The target was a nuclear transport factor 2 family protein from Ferrovibrio sp.

Target sequence: MSPENAMHAEWECVKVLTHFFNSLDDRRFADLASCMTETGVWVRQGKPLEGRSAILSALAERSSTVSTRHLISNPEVKFRDEVAEVAAVVTIFHHDDGNGTQPAPIAPPRAILRFTAVMTSSGANWQIRQLKSDRLFGH

Starting minibinder sequence: GQEWRLKEVSFAELPPTSKGERVFRIGFDFEAANGDPFKKLYIIIFIFIRPDGTPRVEIEVFEVDLRNADDD

Predicted starting complex, target first:
Amino acid sequence: MSPENAMHAEWECVKVLTHFFNSLDDRRFADLASCMTETGVWVRQGKPLEGRSAILSALAERSSTVSTRHLISNPEVKFRDEVAEVAAVVTIFHHDDGNGTQPAPIAPPRAILRFTAVMTSSGANWQIRQLKSDRLFGH
Amino acid sequence: GQEWRLKEVSFAELPPTSKGERVFRIGFDFEAANGDPFKKLYIIIFIFIRPDGTPRVEIEVFEVDLRNADDD
């Protein structure tokens, strides 16, 4: 892969991860599901959600009053065997008083996680085949 | 390290992909051999059969500690 193509692909992978979390935080769950491959697996809350339908079903149970922001920092992308391995530190702000209060009150982050993703491409489009996290800070 | 005990094996055919591939899923659910109820291991094998009959395989391995589960 040429340096210019690698740089472009790296940026596209970071954008997919960013779009995933923006979609989660904005409750645009169809957009979130489109970030995944058809059989992509998201390990969420300790449970592997297998494929877009399982992801959408799980998110339908998500609190309708929660406010979240997933802040992505320190992304790293490594290309290997036609896949991209993407890692990032994600700071998570979370508020839910059951009332949908906006703006959400200022509070320390709920957690800081390391997210890791395996992404595959189809042409210029990248999608998440595997997404999981490890807790760095929090309970 | 961690030792695992196989708890469940499952098999299913899933809906075909948008490219017309048939999809088979084999799942292996493990529990911690030491009895820790919060530790799980999942191994998932996806077998895709292309329209021309050639196979491809994806294998997913997840070690999970439910004490560290995220909350979104």

Nothing was measured experimentally; all structures and effects on binding were computed.

## Variant 1: T17R

Applying T17R to the binder was predicted to lower binding sharply against the starting design, which served as the initial reference. Binder T17 lay in a loop and only grazed target E38. With arginine there, the binder could not be placed reliably on the target. Although arginine can pair with glutamate, no benefit appeared, and the faint original contact did not explain the loss.

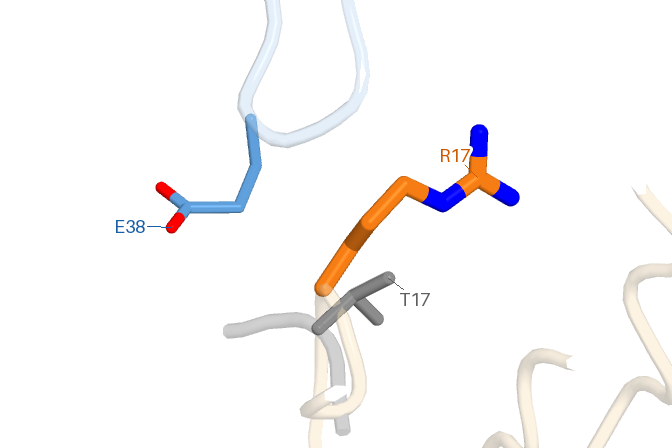
Binder T17R beside target E38, with the old side chain in gray, the new one in orange and the target residue in blue. Only one of the repeated predictions is pictured each time, with dashes for its possible hydrogen bonds; the description keeps to bonds found in a majority of the models.

## Variant 2: F62T

Carrying F62T, the binder formed a far weaker predicted interaction than the reference. Binder F62, on strand 4, had rested against target V41, V43, P48, Q130 and K132, whereas the variant gave no dependable binding mode. Threonine probably could not replace the broad, nonpolar ring over this largely hydrophobic patch.

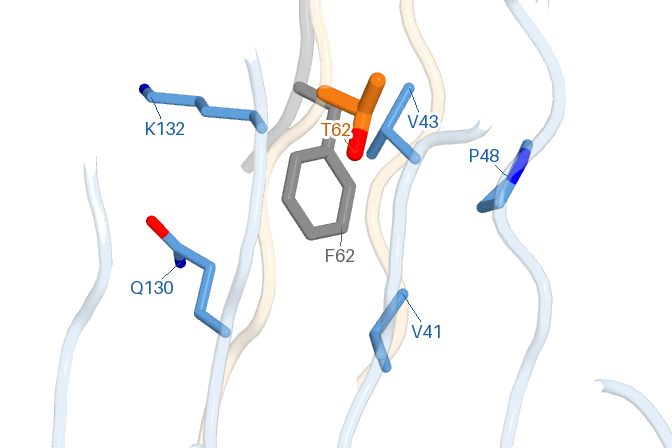
Binder F62T, laid onto the reference pose, with target V41, V43, P48, Q130 and K132.

## Variant 3: D72H

With D72H, the binder was impaired in predicted binding. Its C-terminal D72 had contacted target L24 and R44, formed salt bridges with target R44 and R62, and made a backbone hydrogen bond to the latter. Histidine instead lay against target W42, H70 and F115, hydrogen-bonding to H70 and, through its backbone, to R44. Binder D70 also gained a hydrogen bond to target S133. With so many contacts exchanged, the loss could not be assigned to any one.

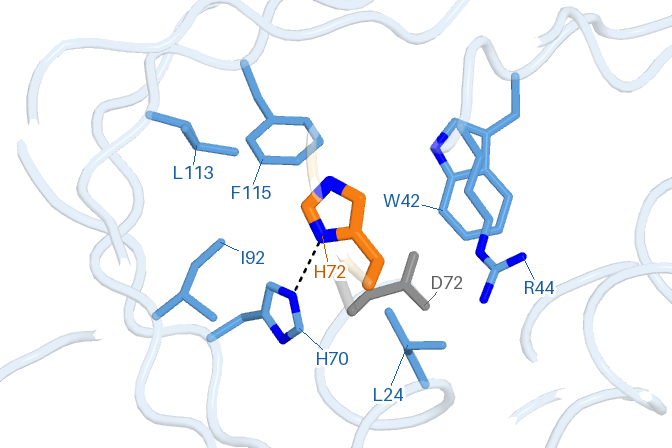
Binder D72H among target L24, W42, R44, H70 and F115.

## Variant 4: F62H

For F62H, the computed result was a large loss of binding relative to the reference. No reliable complex emerged to show histidine on the target patch around V41, V43 and P48. Histidine is aromatic but smaller and more polar than phenylalanine, suggesting that a ring alone was insufficient here.

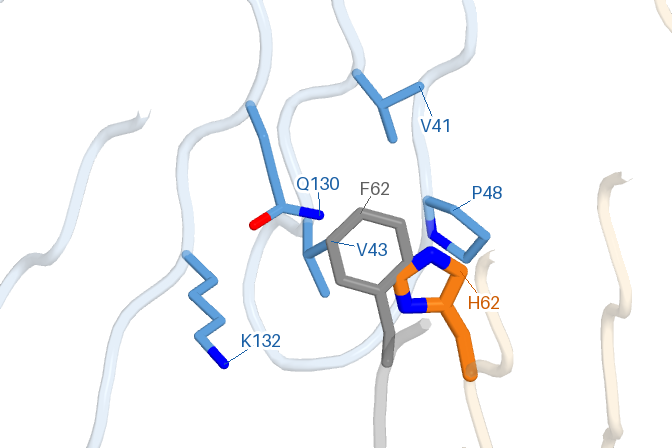
Binder F62H with target V41, V43, P48, Q130 and K132.

## Variant 5: I44Y

The I44Y variant fell far short of the reference in predicted binding. Binder I44, on strand 3, had leaned on target E50, and the tyrosine variant had no well-defined placement. A compact, nonpolar, β-branched side chain may have suited this strand position better than a long phenolic one.

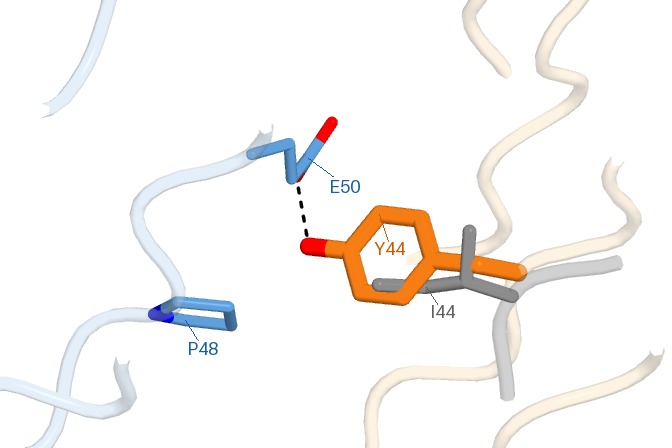
Binder I44Y near target P48 and E50.

## Variant 6: Y42N

When Y42N was introduced, modelled binding dropped steeply. Binder Y42, also on strand 3, had packed against target P48, while the asparagine variant could not be positioned with confidence. Aromatic rings stack well on proline, and a short amide probably offered no equivalent surface.

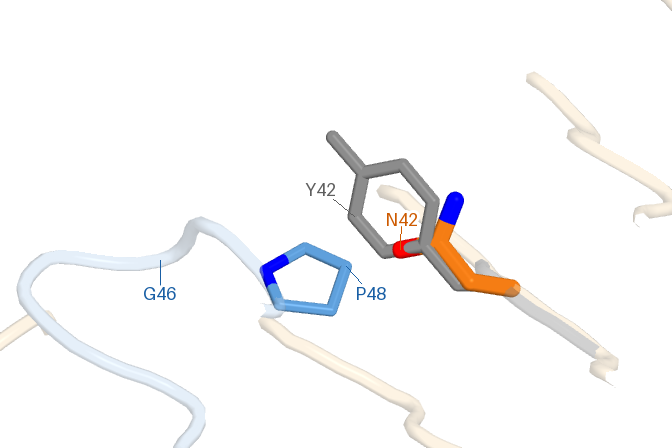
Binder Y42N beside target G46 and P48.

## Variant 7: Y42M

The binder bearing Y42M was predicted to engage the target much more weakly than the reference. Methionine still touched target P48, as tyrosine had. Taken with Y42N, this suggested that the position needed the flat ring or hydroxyl of tyrosine, beyond simple hydrophobic contact.

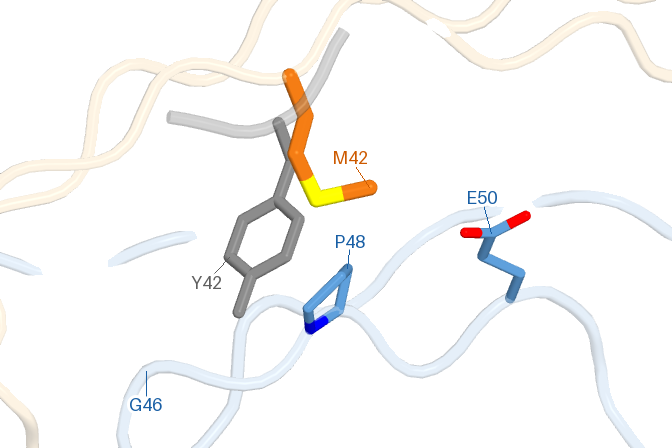
Binder Y42M with target G46, P48 and E50.

## Variant 8: N68T

N68T left the binder poorer than the reference in computed binding. The backbone of binder N68, in the C-terminal loop, had hydrogen-bonded to target R135, which threonine scarcely reached. Its β-branch may have shifted the local backbone away from a favorable conformation.

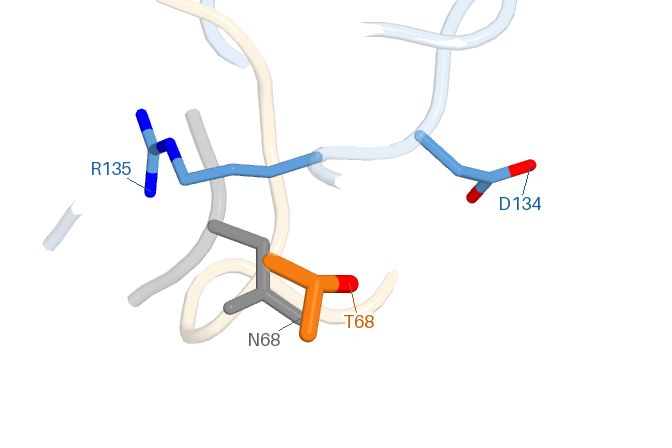
Binder N68T near target D134 and R135.

## Variant 9: R25L

For R25L, the prediction was approximate parity with the reference, which was retained. Binder R25, on strand 2, had formed a salt bridge with target E50, and leucine kept only the packing. Binder Y42 gained a hydrogen bond to the target G46 backbone, and binder I44 reached target P48. Meanwhile, binder S18 lost its hydrogen bonds to target E38, and binder E58 lost its packing against target R129. The salt bridge appeared dispensable, although these shifts may have offset one another.

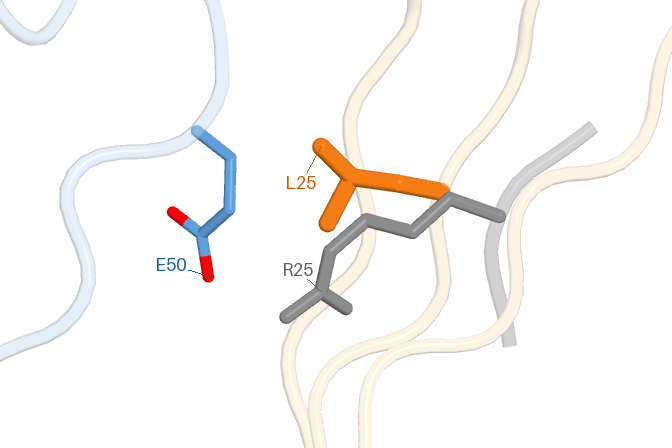
Binder R25L beside target E50.

## Variant 10: F62K

The F62K variant underperformed the reference by a wide margin in predicted binding. As with threonine and histidine, no trustworthy complex was obtained. Placing a charge against target V41, V43 and P48 was probably costly, and all three replacements pointed to a need for a large hydrophobic side chain.

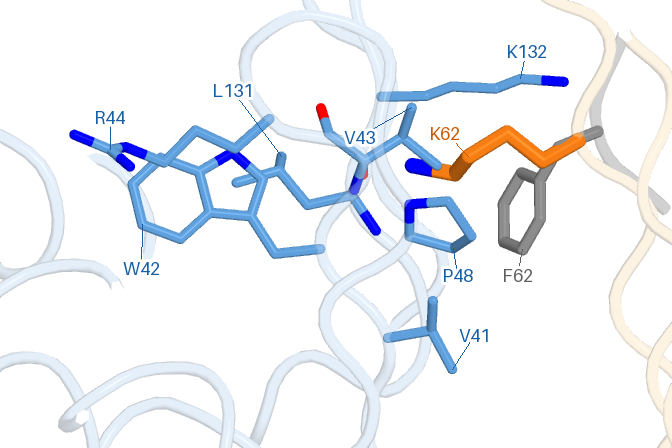
Binder F62K, laid onto the reference pose, with target residues including V41, V43, P48 and K132.

## Variant 11: I44N

With I44N applied, binding was expected to fall substantially. Isoleucine had contacted target E50, but the variant's position on the target was uncertain. Asparagine is polar and a poor strand former. Since tyrosine had also fared badly, the shape and hydrophobicity of isoleucine seemed more useful than a potential hydrogen bond donor.

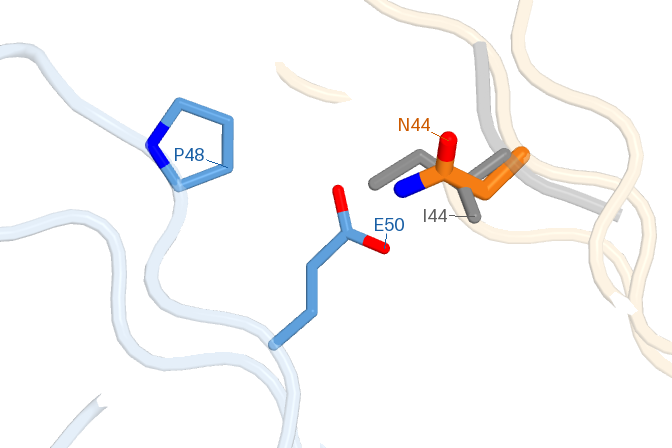
Binder I44N, laid onto the reference pose, near target P48 and E50.

## Variant 12: D70N

Carrying D70N, the binder formed a modelled interaction that roughly matched the reference, and the substitution was not kept. This loop residue stayed against target L113 but exchanged a hydrogen bond to the target Q45 backbone for one to target S133. Its negative charge therefore seemed unnecessary when a similarly sized polar group remained.

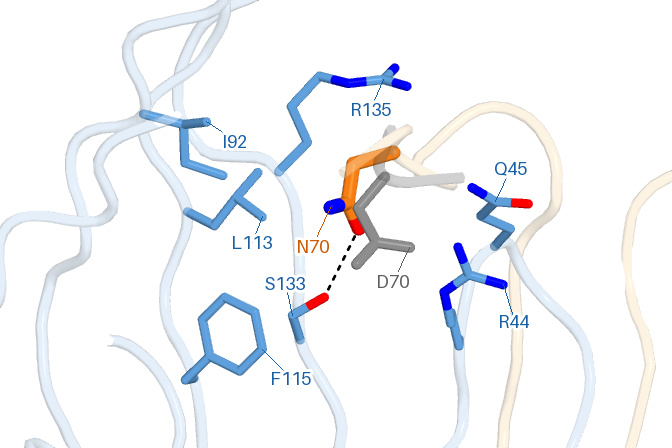
Binder D70N with target residues including Q45, L113, S133 and R135.

## Variant 13: G27H

With G27H, the binder was improved in predicted binding, and this variant became the reference. Binder G27, on strand 2, had made no consistent target contact, whereas histidine packed against target E50 and hydrogen-bonded to it. Binder Y42 also gained a hydrogen bond to the target G46 backbone, while binder E58 lost its packing on target R129. The gain plausibly came from giving the glutamate another polar partner, although replacing glycine may also have steadied the strand.

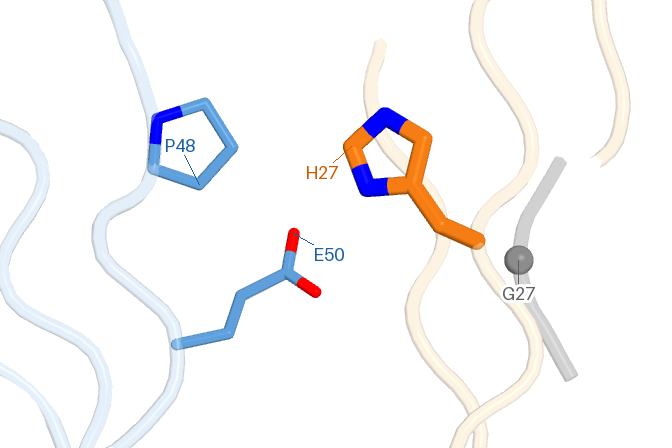
Binder G27H beside target P48 and E50.

## Variant 14: E58Y

Adding E58Y gave computed binding about level with the G27H reference, so it was not carried forward. Binder E58, on strand 4, had only brushed target T39 and R129. Tyrosine lay against that arginine and hydrogen-bonded to it, as its ring and hydroxyl allow, but the closer contact brought no evident advantage.

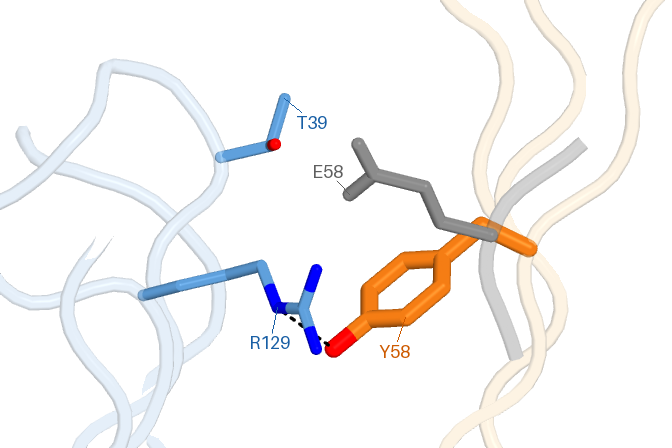
Binder E58Y near target T39 and R129.

## Variant 15: D72N

The D72N variant approximately matched the reference in predicted binding and was set aside. In the reference, binder D72 contacted target L24, formed a salt bridge with target R44, and hydrogen-bonded to target Q45 and R62. Asparagine instead made a backbone hydrogen bond to target R44 and a hydrogen bond to target H70, while binder D70 bonded to target S133. An acidic side chain thus appeared inessential at the terminus.

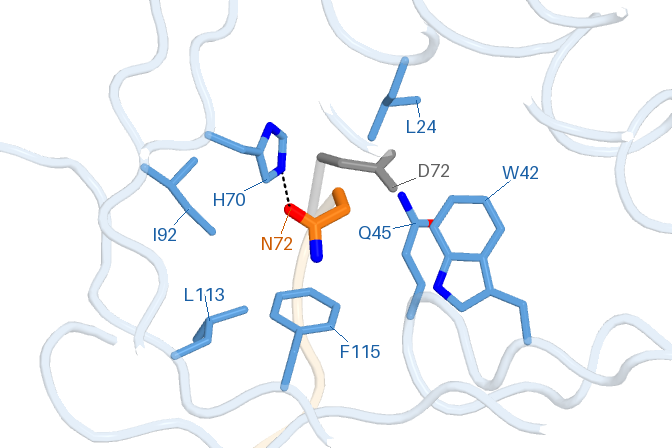
Binder D72N among target L24, W42, Q45, H70 and F115.

## Variant 16: L14Y

When L14Y was applied, predicted binding stayed essentially flat, and the reference stood. Binder L14, in a loop, had been marginally in contact with target E50. Tyrosine packed against that residue and hydrogen-bonded to its backbone. Binder F62 gained contact with target K132, but binder R25 lost its packing on target E50, so tyrosine may simply have replaced one contact with another.

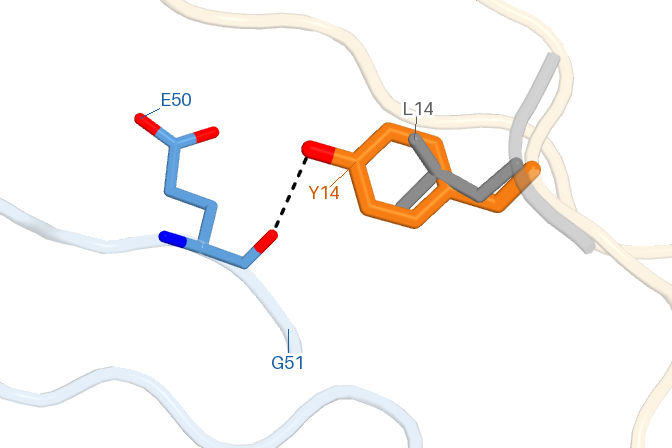
Binder L14Y beside target E50 and G51.

## Variant 17: L66Y

Carrying L66Y, the binder had a much weaker computed interaction than the reference. Binder L66, in the loop after strand 4, had sat against target G46. Tyrosine kept that contact, reached target Q45 and hydrogen-bonded to the target G46 backbone. These added contacts did not account for the loss, though the bulkier ring may have strained the binder loop.

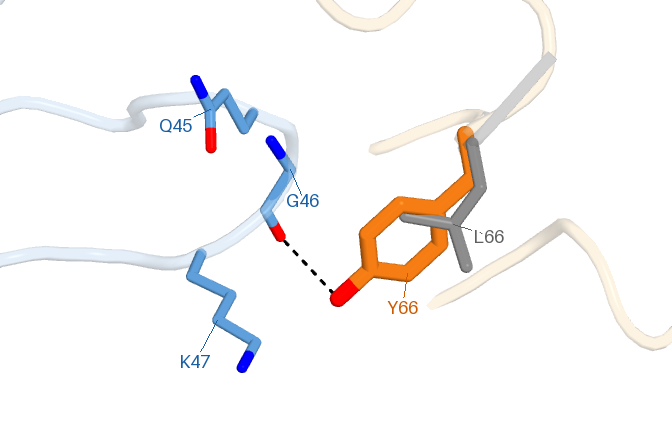
Binder L66Y with target Q45, G46 and K47.

## Variant 18: D72V

With D72V, the binder surpassed the reference in predicted binding, and the substitution was kept. Valine gave up the aspartate's salt bridge with target R44 and its contacts with target L24 and R62. It settled against target W42, H70 and F115, with backbone hydrogen bonds to target R44 and Q45. Binder D70 again bonded to target S133, but this had also occurred with D72H and D72N, neither of which helped. Histidine had reached the same aromatic residues, albeit before G27H was present, so a small nonpolar side chain probably fitted them better.

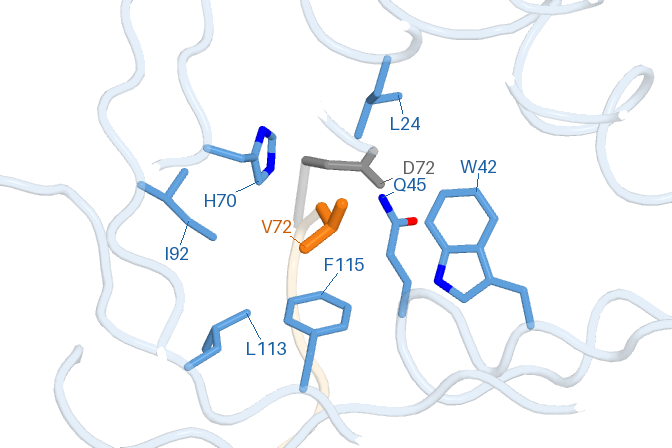
Binder D72V among target L24, W42, Q45, H70 and F115.

## Resulting design and target preferences

The best design was G27H+D72V, which was predicted to bind far better than the starting design.

Final sequence: GQEWRLKEVSFAELPPTSKGERVFRIHFDFEAANGDPFKKLYIIIFIFIRPDGTPRVEIEVFEVDLRNADDV

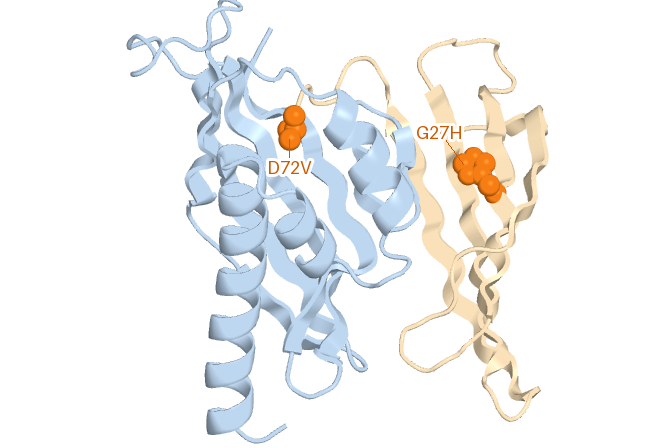
The final complex, with the target in pale blue, the binder in pale orange and the side chains of G27H+D72V as orange spheres.

The predictions favored a hydrophobic strand face on the binder, with a large nonpolar ring at position 62 over target V41 and V43, tyrosine at 42 against target P48, and isoleucine at 44 beside target E50. Binder F46 and F48 contacted target T39, and binder E60 paired with target R129, but these positions were never varied.

Around that face, the predictions favored histidine at binder position 27 as a hydrogen bond partner for target E50, and a small hydrophobic residue at 72 against target W42, H70 and F115. Charge appeared optional at binder positions 25, 58 and 70, each changed singly, and added tyrosine contacts at 14 or 58 gave no clear benefit.

The predictions disfavored polar or charged replacements for binder F62, asparagine or methionine at 42, and tyrosine or asparagine at 44. In the binder loops, they favored keeping T17, L66 and N68 over arginine, tyrosine and threonine, respectively, and avoiding histidine at 72.